# Reading a nanobody interface with TerB, round by round

The target is the tellurite resistance protein TerB: MAGVCAGSPDRNRPDRKKKDEEMSFTDWLKRNVTEARDTMNAEITKFKSKDFLEAVVAGCVLVAYADGNITPEEKQKMMGYMKTSDQLKFFEQGDIIKLFQSYVEKFDFDPTIGTGEVMQVIGKFKGKPQAQLIVRVCCAIGAADGDFSAPEQAVVRRMCSELGLTPSDFGL

The starting binder is a nanobody (VHH): QLQLVESGGGLVQAGGSMRLSCAASRNIVGYMIGWHRQAPGKQRELVAKIMLMFTDYADSVKGRFTISRDNTKNTVYLQMNSLKVEDTAVYYCAAEHKKKGEAYWGQGTQVTVSS

Folding the sequences together gives this model.
């Protein structure tokens, strides 16, 4: 690390909390990658529907399972991100929770079945304006824990293929 | 071990433009990449950051600076337009992967904006 001698650990600032400019990557995304968040929120408002919400939640679960099964702690964190996400704030929380749990159960039972169902529900949007938005929201939520691993990248590329989208449009 | 090398700095007249490059020694798609700057006598500040297709900017550079990436070259760019004398600083590229606990910094490139 190319240490730049920043300030001292000076307690003179009693409320130095920290500005932890090192807040988690999760908090950074919640506070906004400015243009992408504002654009996504405006588009989500235009395209609110149960089918759209299902596609987004299903895609997010697929991304979360990209590297294998996830722990109960990781499930709780992902559900928390979805419930508090700016991207999903226009939907009923009960609907988000039910869909999340439903898809988690499918993947825990059989990842092949889970994957197939996700591709089926997102595939409804091939060629529609919502297709880009689904992928963008899944990327935002999937990256909320501060990582976007090679398996997760591969899952998003596969989603792009299913939807007729170009991965480089999403920073892949 | 990830290495970052900045280039593109130099002397430019106020109102001019300049593009900085940050070349990574390997794939950085899963990293958050930031440009930071440190003017003489000031603390280093974040200028712009990019993760996947998501970008963010310091208020002082919004509308003038654009961060972008070319993953085929493992390179992130900072396009700086309408430069002001206040933009004079050493600019650093940083790559961060929070979940892995990794942080890497380049050596910096000087940008000098003259009136």
């Amino acid at each position: 690390m190319a240490g730049v001698c920043a300030g001292s650990p000076d307690r003179n600032r009693p409320d130095r909390k920290k500005k932890d400019e090192e807040m988690s990557f999760t908090d950074w995304l919640k506070r906004n990658v400015t243009e992408a968040r504002d654009t996504m929120n405006a588009e989500i408002t235009k395209f609110k529907s149960k089918d759209f919400l299902e596609a987004v939640v299903a895609g997010c679960v697929l991304v979360a399972y990209a590297d294998g099964n996830i722990t109960p702690e990781e499930k709780q964190k992902m559900m928390g991100y979805m419930k508090t996400s700016d991207q999903l704030k226009f939907f009923e929380q009960g609907d988000i929770i039910k869909l999340f749990q439903s898809y988690v159960e499918k993947f825990d039972f059989d990842p092949t079945i889970g994957t197939g169902e996700v591709m089926q529900v997102i595939g409804k949007f091939k060629g529609k304006p919502q297709a880009q938005l689904i992928v963008r929201v899944c990327c935002a939520i999937g990256a909320a824990d501060g990582d976007f691993s090679a398996p997760e990248q591969a899952v998003v590329r596969r989603m792009c293929s299913e939807l007729g989208l170009t991965p480089s449009d999403f920073g892949l | 071990q990830l290495q970052l090398v900045e280039s593109g700095g130099g002397l430019v007249q106020a109102g001019g433009s300049m593009r900085l490059s940050c070349a990574a020694s390997r794939n950085i798609v899963g990293y958050m990449i930031g440009w930071h700057r440190q003017a003489p006598g000031k603390q280093r500040e974040l200028v712009a950051k990019i993760m996947l297709m998501f970008t963010d900017y310091a208020d002082s550079v919004k509308g003038r600076f654009t961060i972008s990436r070319d993953n085929t070259k493992n390179t992130v760019y900072l396009q700086m337009n309408s430069l002001k004398v206040e933009d004079t600083a050493v600019y650093y590229c940083a790559a961060e992967h929070k979940k892995k606990g990794e942080a890497y910094w380049g050596q910096g490139t000087q940008v000098t904006v003259s009136s």

The site on TerB combines helical residues, including F25, W28, C139 and A140, with a loop carrying D145, D147 and F148. The nanobody's first two binding loops, CDR1 and CDR2, meet mostly hydrophobic side chains, while CDR3 reaches the aspartates. Numbering is sequential along each chain and follows no antibody scheme.

All structures and binding changes described here are a computational model's predictions, not laboratory observations. Each round makes replacements in the parent sequence, meaning the best nanobody so far.

## Round 1: M53I and K99R

In CDR2, M53 rests against target R136, C139 and F170, while K99 in CDR3 forms a salt bridge with target D145. Predicted binding is greatly reduced, and the parent sequence stays. The variant has no reliable placement. Hydrophobicity and charge are preserved, so shape may matter at either position.

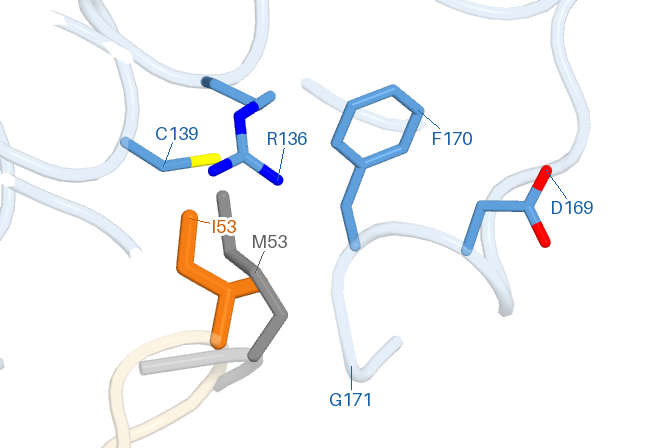
M53I is laid onto the parent's pose near target R136, C139 and F170, with the old side chain gray, the new one orange and target residues blue. Here and below, any dashes link polar atoms that lie close in one sampled model; only those that persist from model to model count as bonds in the text.

## Round 2: G30S and K49V

G30 in CDR1 grazes target F148 and Q153, and K49 in CDR2 lies against target W28. Computed binding goes up, making this the parent sequence.

The pose shifts: S30 settles against F148, V49 keeps the W28 contact, and binder D56 now meets W28 too. Serine may fill space that glycine leaves empty, although neither replacement is tested alone.

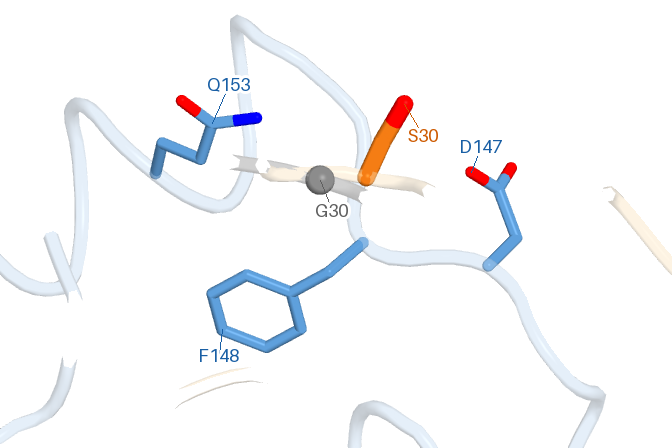
G30S is shown with target D147, F148 and Q153.

## Round 3: L52V and F54N

Both positions are in CDR2, where L52 contacts target C139 and F148, and F54 contacts target W28, C139 and A140. Computed binding goes down sharply, and the pair is dropped. No dependable complex emerges. Shortening one side chain and making the other polar probably undermines a shared hydrophobic patch.

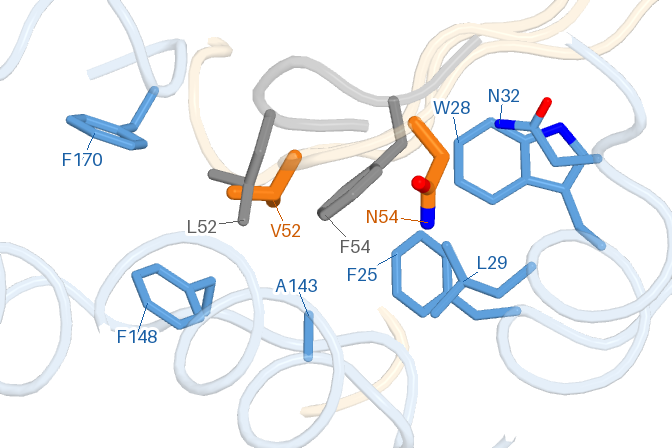
L52V and F54N are overlaid on the parent's pose near target W28, A143 and F148.

## Round 4: V29Y and G101Y

V29 in CDR1 touches target Q153, while G101 in CDR3 has no consistent partner. The parent sequence stands, as predicted binding is much reduced. The variant's position is uncertain. Tyrosine could crowd position 29, or losing glycine could restrict the shape of CDR3.

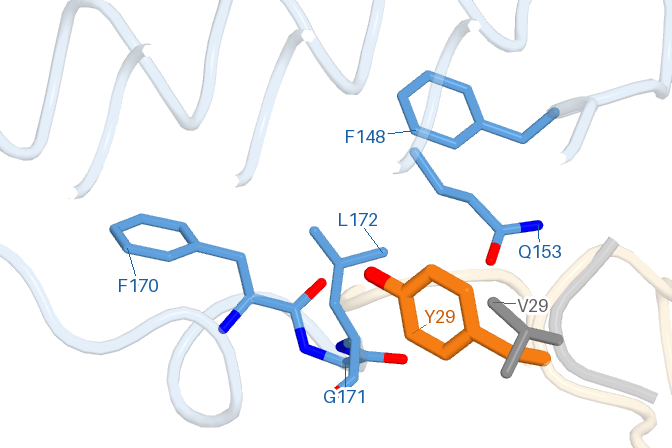
V29Y is placed on the parent's pose beside target F148, Q153 and L172.

## Round 5: L52P

This replacement changes only the CDR2 leucine that sits against target C139 and F148. Predicted binding is severely reduced, so leucine stays. The model cannot settle on a pose. Proline has less reach and constrains the backbone, and either could disturb this loop.

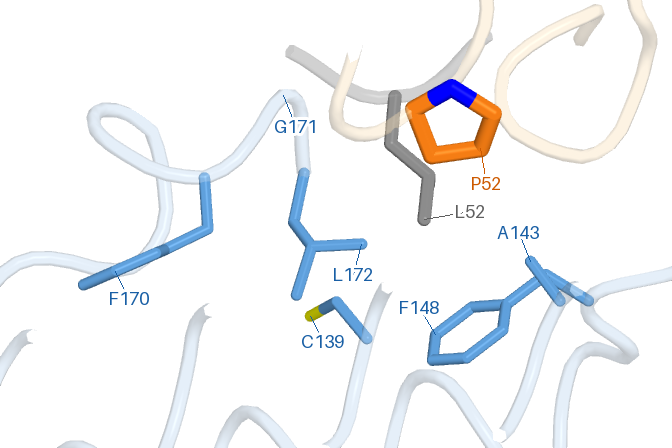
L52P is superimposed on the parent's pose with target C139, A143 and F148.

## Round 6: L52T

Threonine now replaces the same leucine beside target C139 and F148. Computed binding goes far down, and the variant is set aside. With no trustworthy structure, the likely explanation is that a short, partly polar side chain cannot cover this nonpolar surface.

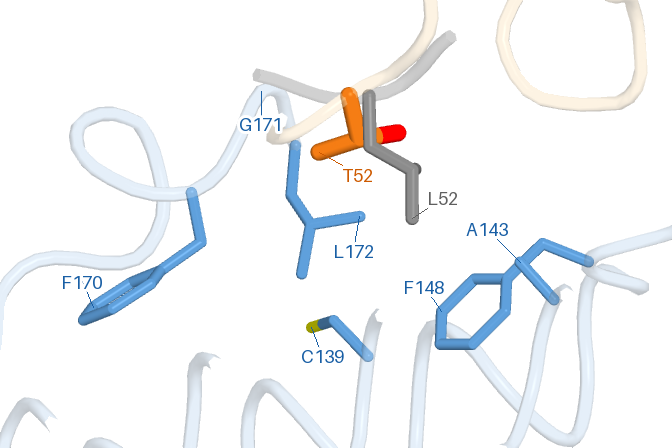
L52T appears on the parent's pose among target C139, F148 and F170.

## Round 7: F54T and H97Y

Binder F54 lies against target W28, C139 and A140, while H97 in CDR3 touches and hydrogen-bonds to target D147. The pair greatly reduces predicted binding and is discarded. No clear binding arrangement remains. Lost aromatic packing, a disrupted hydrogen bond or both could be responsible.

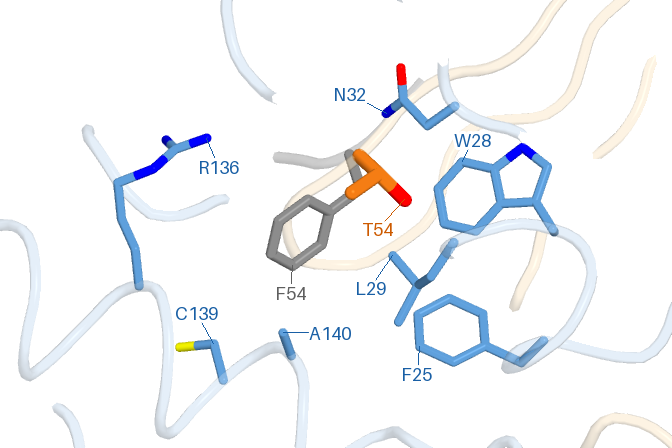
F54T is laid onto the parent's pose near target W28, C139 and A140.

## Round 8: L52M and E96W

Binder L52 contacts target C139 and F148, whereas E96 in CDR3 makes no lasting contact. Computed binding goes down steeply, leaving the parent sequence in place. The variant cannot be positioned reliably. Flexible methionine may fit less well than leucine, but the bulky tryptophan could equally be the cause.

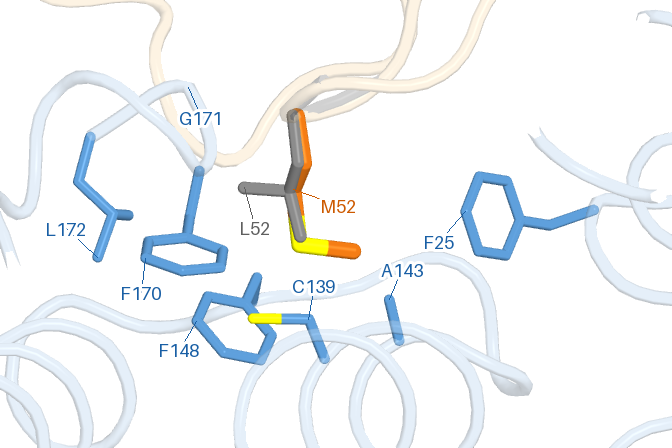
L52M is overlaid on the parent's pose beside target C139, F148 and F170.

## Round 9: F54N

Asparagine, this time alone, replaces the CDR2 ring that meets target W28, C139 and A140. Predicted binding is greatly reduced, and phenylalanine stays. No convincing pose is found. This half of round 3 is thus damaging by itself, probably because a polar amide substitutes poorly for a broad hydrophobic ring.

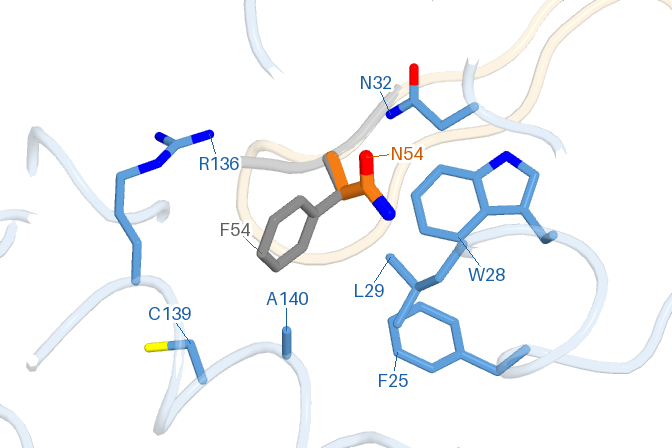
F54N is set on the parent's pose with target W28, C139 and A140.

## Round 10: F54S

Binder F54, with the same contacts to target W28, C139 and A140, becomes serine. Computed binding goes down heavily, so the parent sequence is kept. The complex is again poorly defined, plausibly because serine leaves most of the ring's space empty.

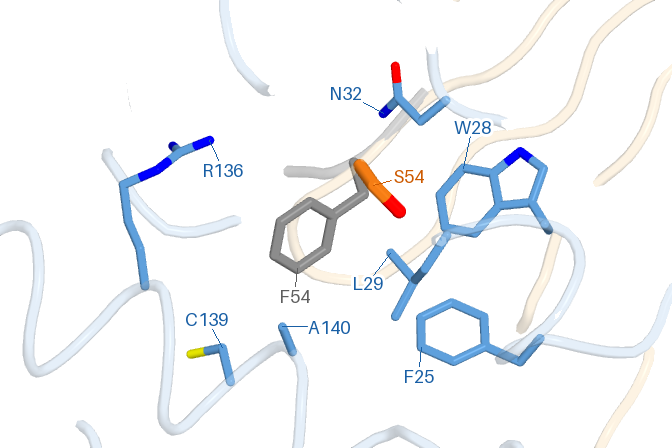
F54S is superimposed on the parent's pose near target W28, L29 and C139.

## Round 11: E96D and A103E

Within CDR3, E96 has no regular target partner, and A103 only brushes target R13. Predicted binding is improved, and both replacements enter the parent sequence.

In a shifted pose, E103 forms a salt bridge with target R16, while D96 still lacks a steady contact. Placing an acid near this basic stretch of TerB is a plausible source of the gain, though D96 may contribute indirectly.

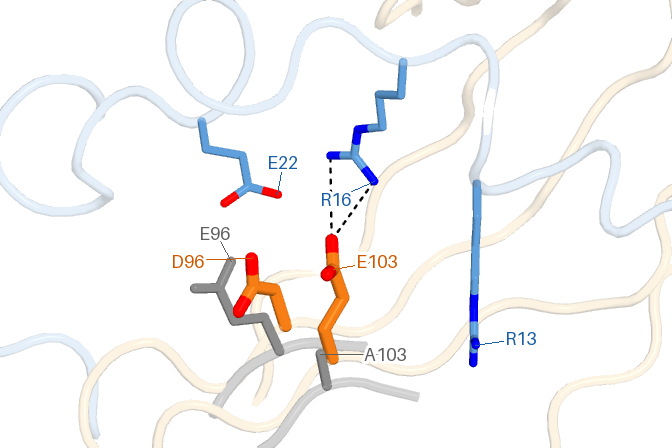
E96D and A103E are shown with target R13, R16 and E22.

## Round 12: M32I and F54V

M32 in CDR1 leans on target F25 and W28, and binder F54 now contacts target C139 and A140. Predicted binding is strongly reduced, and neither replacement is kept. There is no reliable pose to inspect. Both new residues are hydrophobic but branch close to the backbone, so reach or shape may be the problem.

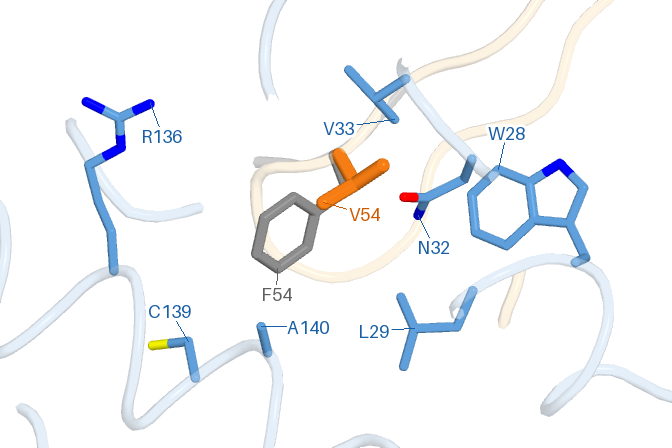
F54V is placed on the parent's pose among target W28, C139 and A140.

## Round 13: V49M and E103W

Binder V49 touches target W28, and binder E103 pairs with target R16. Computed binding goes down by a wide margin, so the parent sequence holds.

M49 still meets W28, and binder S30 gains a hydrogen bond to target Q153, but W103 merely skims target P14 and D15. The lost salt bridge is the likelier cause, although methionine's effect is not separated out.

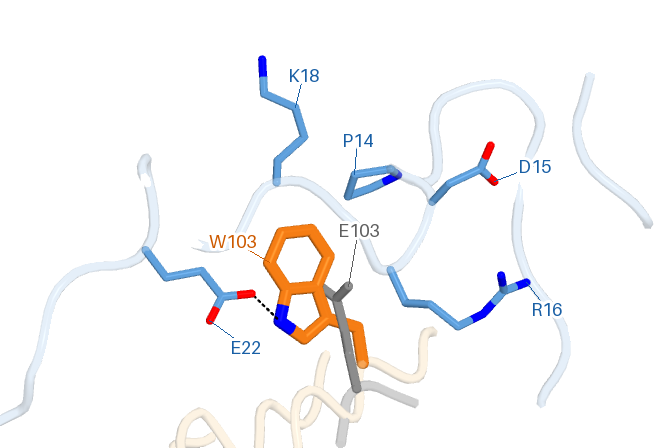
E103W is shown near target P14, D15 and R16.

## Round 14: D56T

D56 in CDR2 sits alongside target W28. Threonine reduces predicted binding, and aspartate is retained. T56 keeps the W28 contact, but the pose moves and binder K98 loses its contact with target F25. The cost may therefore arise partly away from the replaced residue.

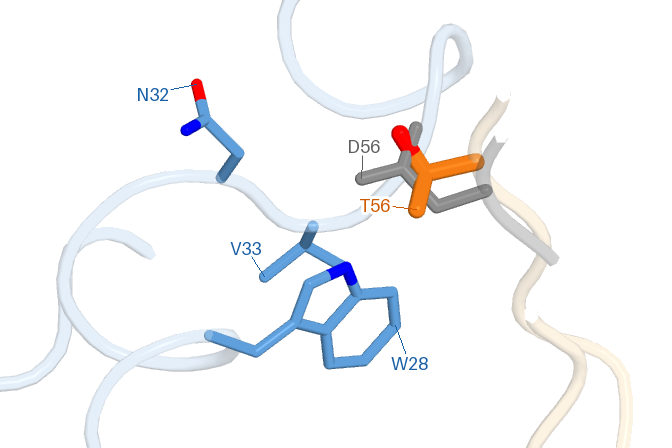
D56T appears with target W28, N32 and V33.

## Round 15: F54V and K98F

Binder F54 meets target C139 and A140, while K98 in CDR3 rests on target F25. Predicted binding is much reduced, and the pair is left behind. The placement is too uncertain to assign contacts. A new ring in CDR3 apparently cannot make up for the one removed from CDR2, and may do harm itself.

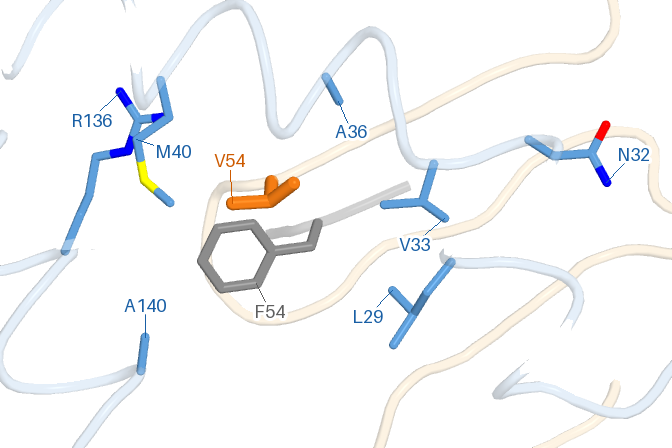
F54V is shown near target V33, R136 and A140.

## Round 16: S30L and D56I

Binder S30 now lightly touches target Q153 and the loop from G146 to S149, while binder D56 contacts target W28. Computed binding goes down sharply, and the parent sequence remains. No credible pose results. Leucine may crowd the loop, while isoleucine, like threonine before it, puts an uncharged, branched side chain at position 56.

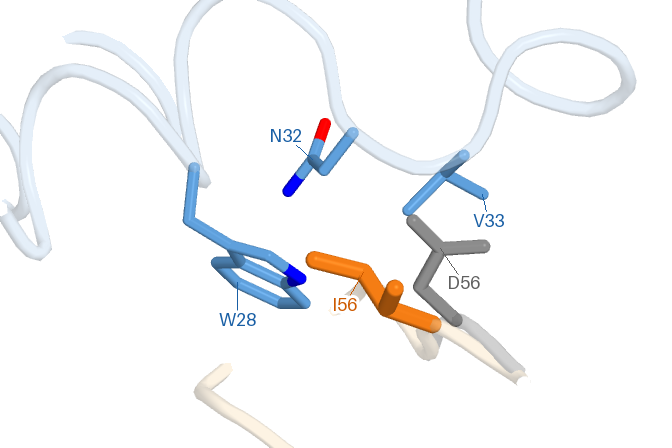
D56I is laid onto the parent's pose beside target W28, N32 and V33.

## Round 17: V49K

V49 in CDR2, which lies against target W28, returns to the starting lysine. Computed binding goes up, and this becomes the parent sequence.

K49 also contacts W28. Elsewhere, binder D56 gains a salt bridge with target R31, binder F54 reaches target N32, and binder K98 meets target G146. Lysine's long chain and positive tip can suit a tryptophan ring and may help seat the loops. This suggests that S30 drove the gain in round 2, though CDR3 has changed since then.

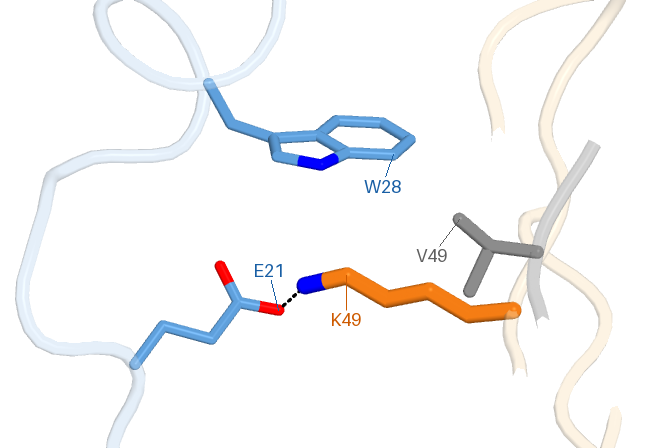
V49K is shown with target E21 and W28.

## The resulting design

The round 17 variant ranks best overall: QLQLVESGGGLVQAGGSMRLSCAASRNIVSYMIGWHRQAPGKQRELVAKIMLMFTDYADSVKGRFTISRDNTKNTVYLQMNSLKVEDTAVYYCAADHKKKGEEYWGQGTQVTVSS

It differs from the start by G30S, E96D and A103E, and its predicted binding is greatly improved. In its confidently modelled interface, S30 hydrogen-bonds to target D147 and the backbone of F148. D96 forms a salt bridge with target K18, and E103 now pairs with target R13.

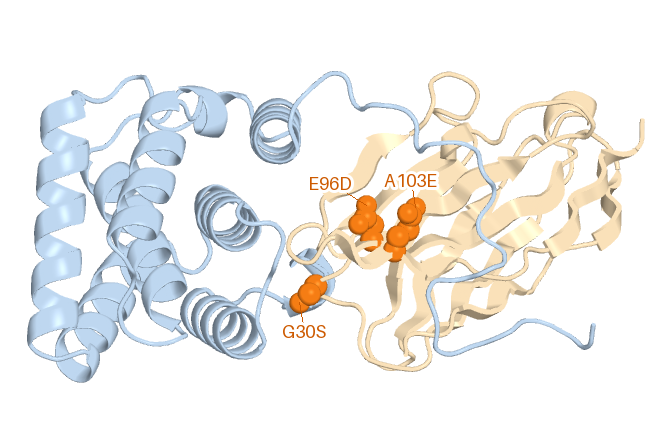
The whole final complex shows the target in pale blue and the binder in pale orange, with side chains that differ from the start as orange spheres.

## What TerB wants from a binder

The predictions favor a hydrophobic CDR2, with leucine at 52 against target F148 and phenylalanine at 54 between the helices bearing target W28 and C139. Single replacements support both choices. Binder M32, M51 and M53 extend this patch, although their individual contributions are untested.

Around it, the predictions favor polar and charged side chains. Near target W28, lysine at 49 outranks valine, and aspartate at 56 outranks threonine. With less direct evidence, a small S30, a hydrogen-bonding H97 and a positive K99 suit the target's acidic loop, while acids at 96 and 103 complement target K18 and R13.

The clearest things to avoid are proline or threonine at 52 and small polar residues at 54. Bulkier residues at 29, 30, 96, 101 and 103 also accompany large predicted losses, but each appears only alongside another replacement.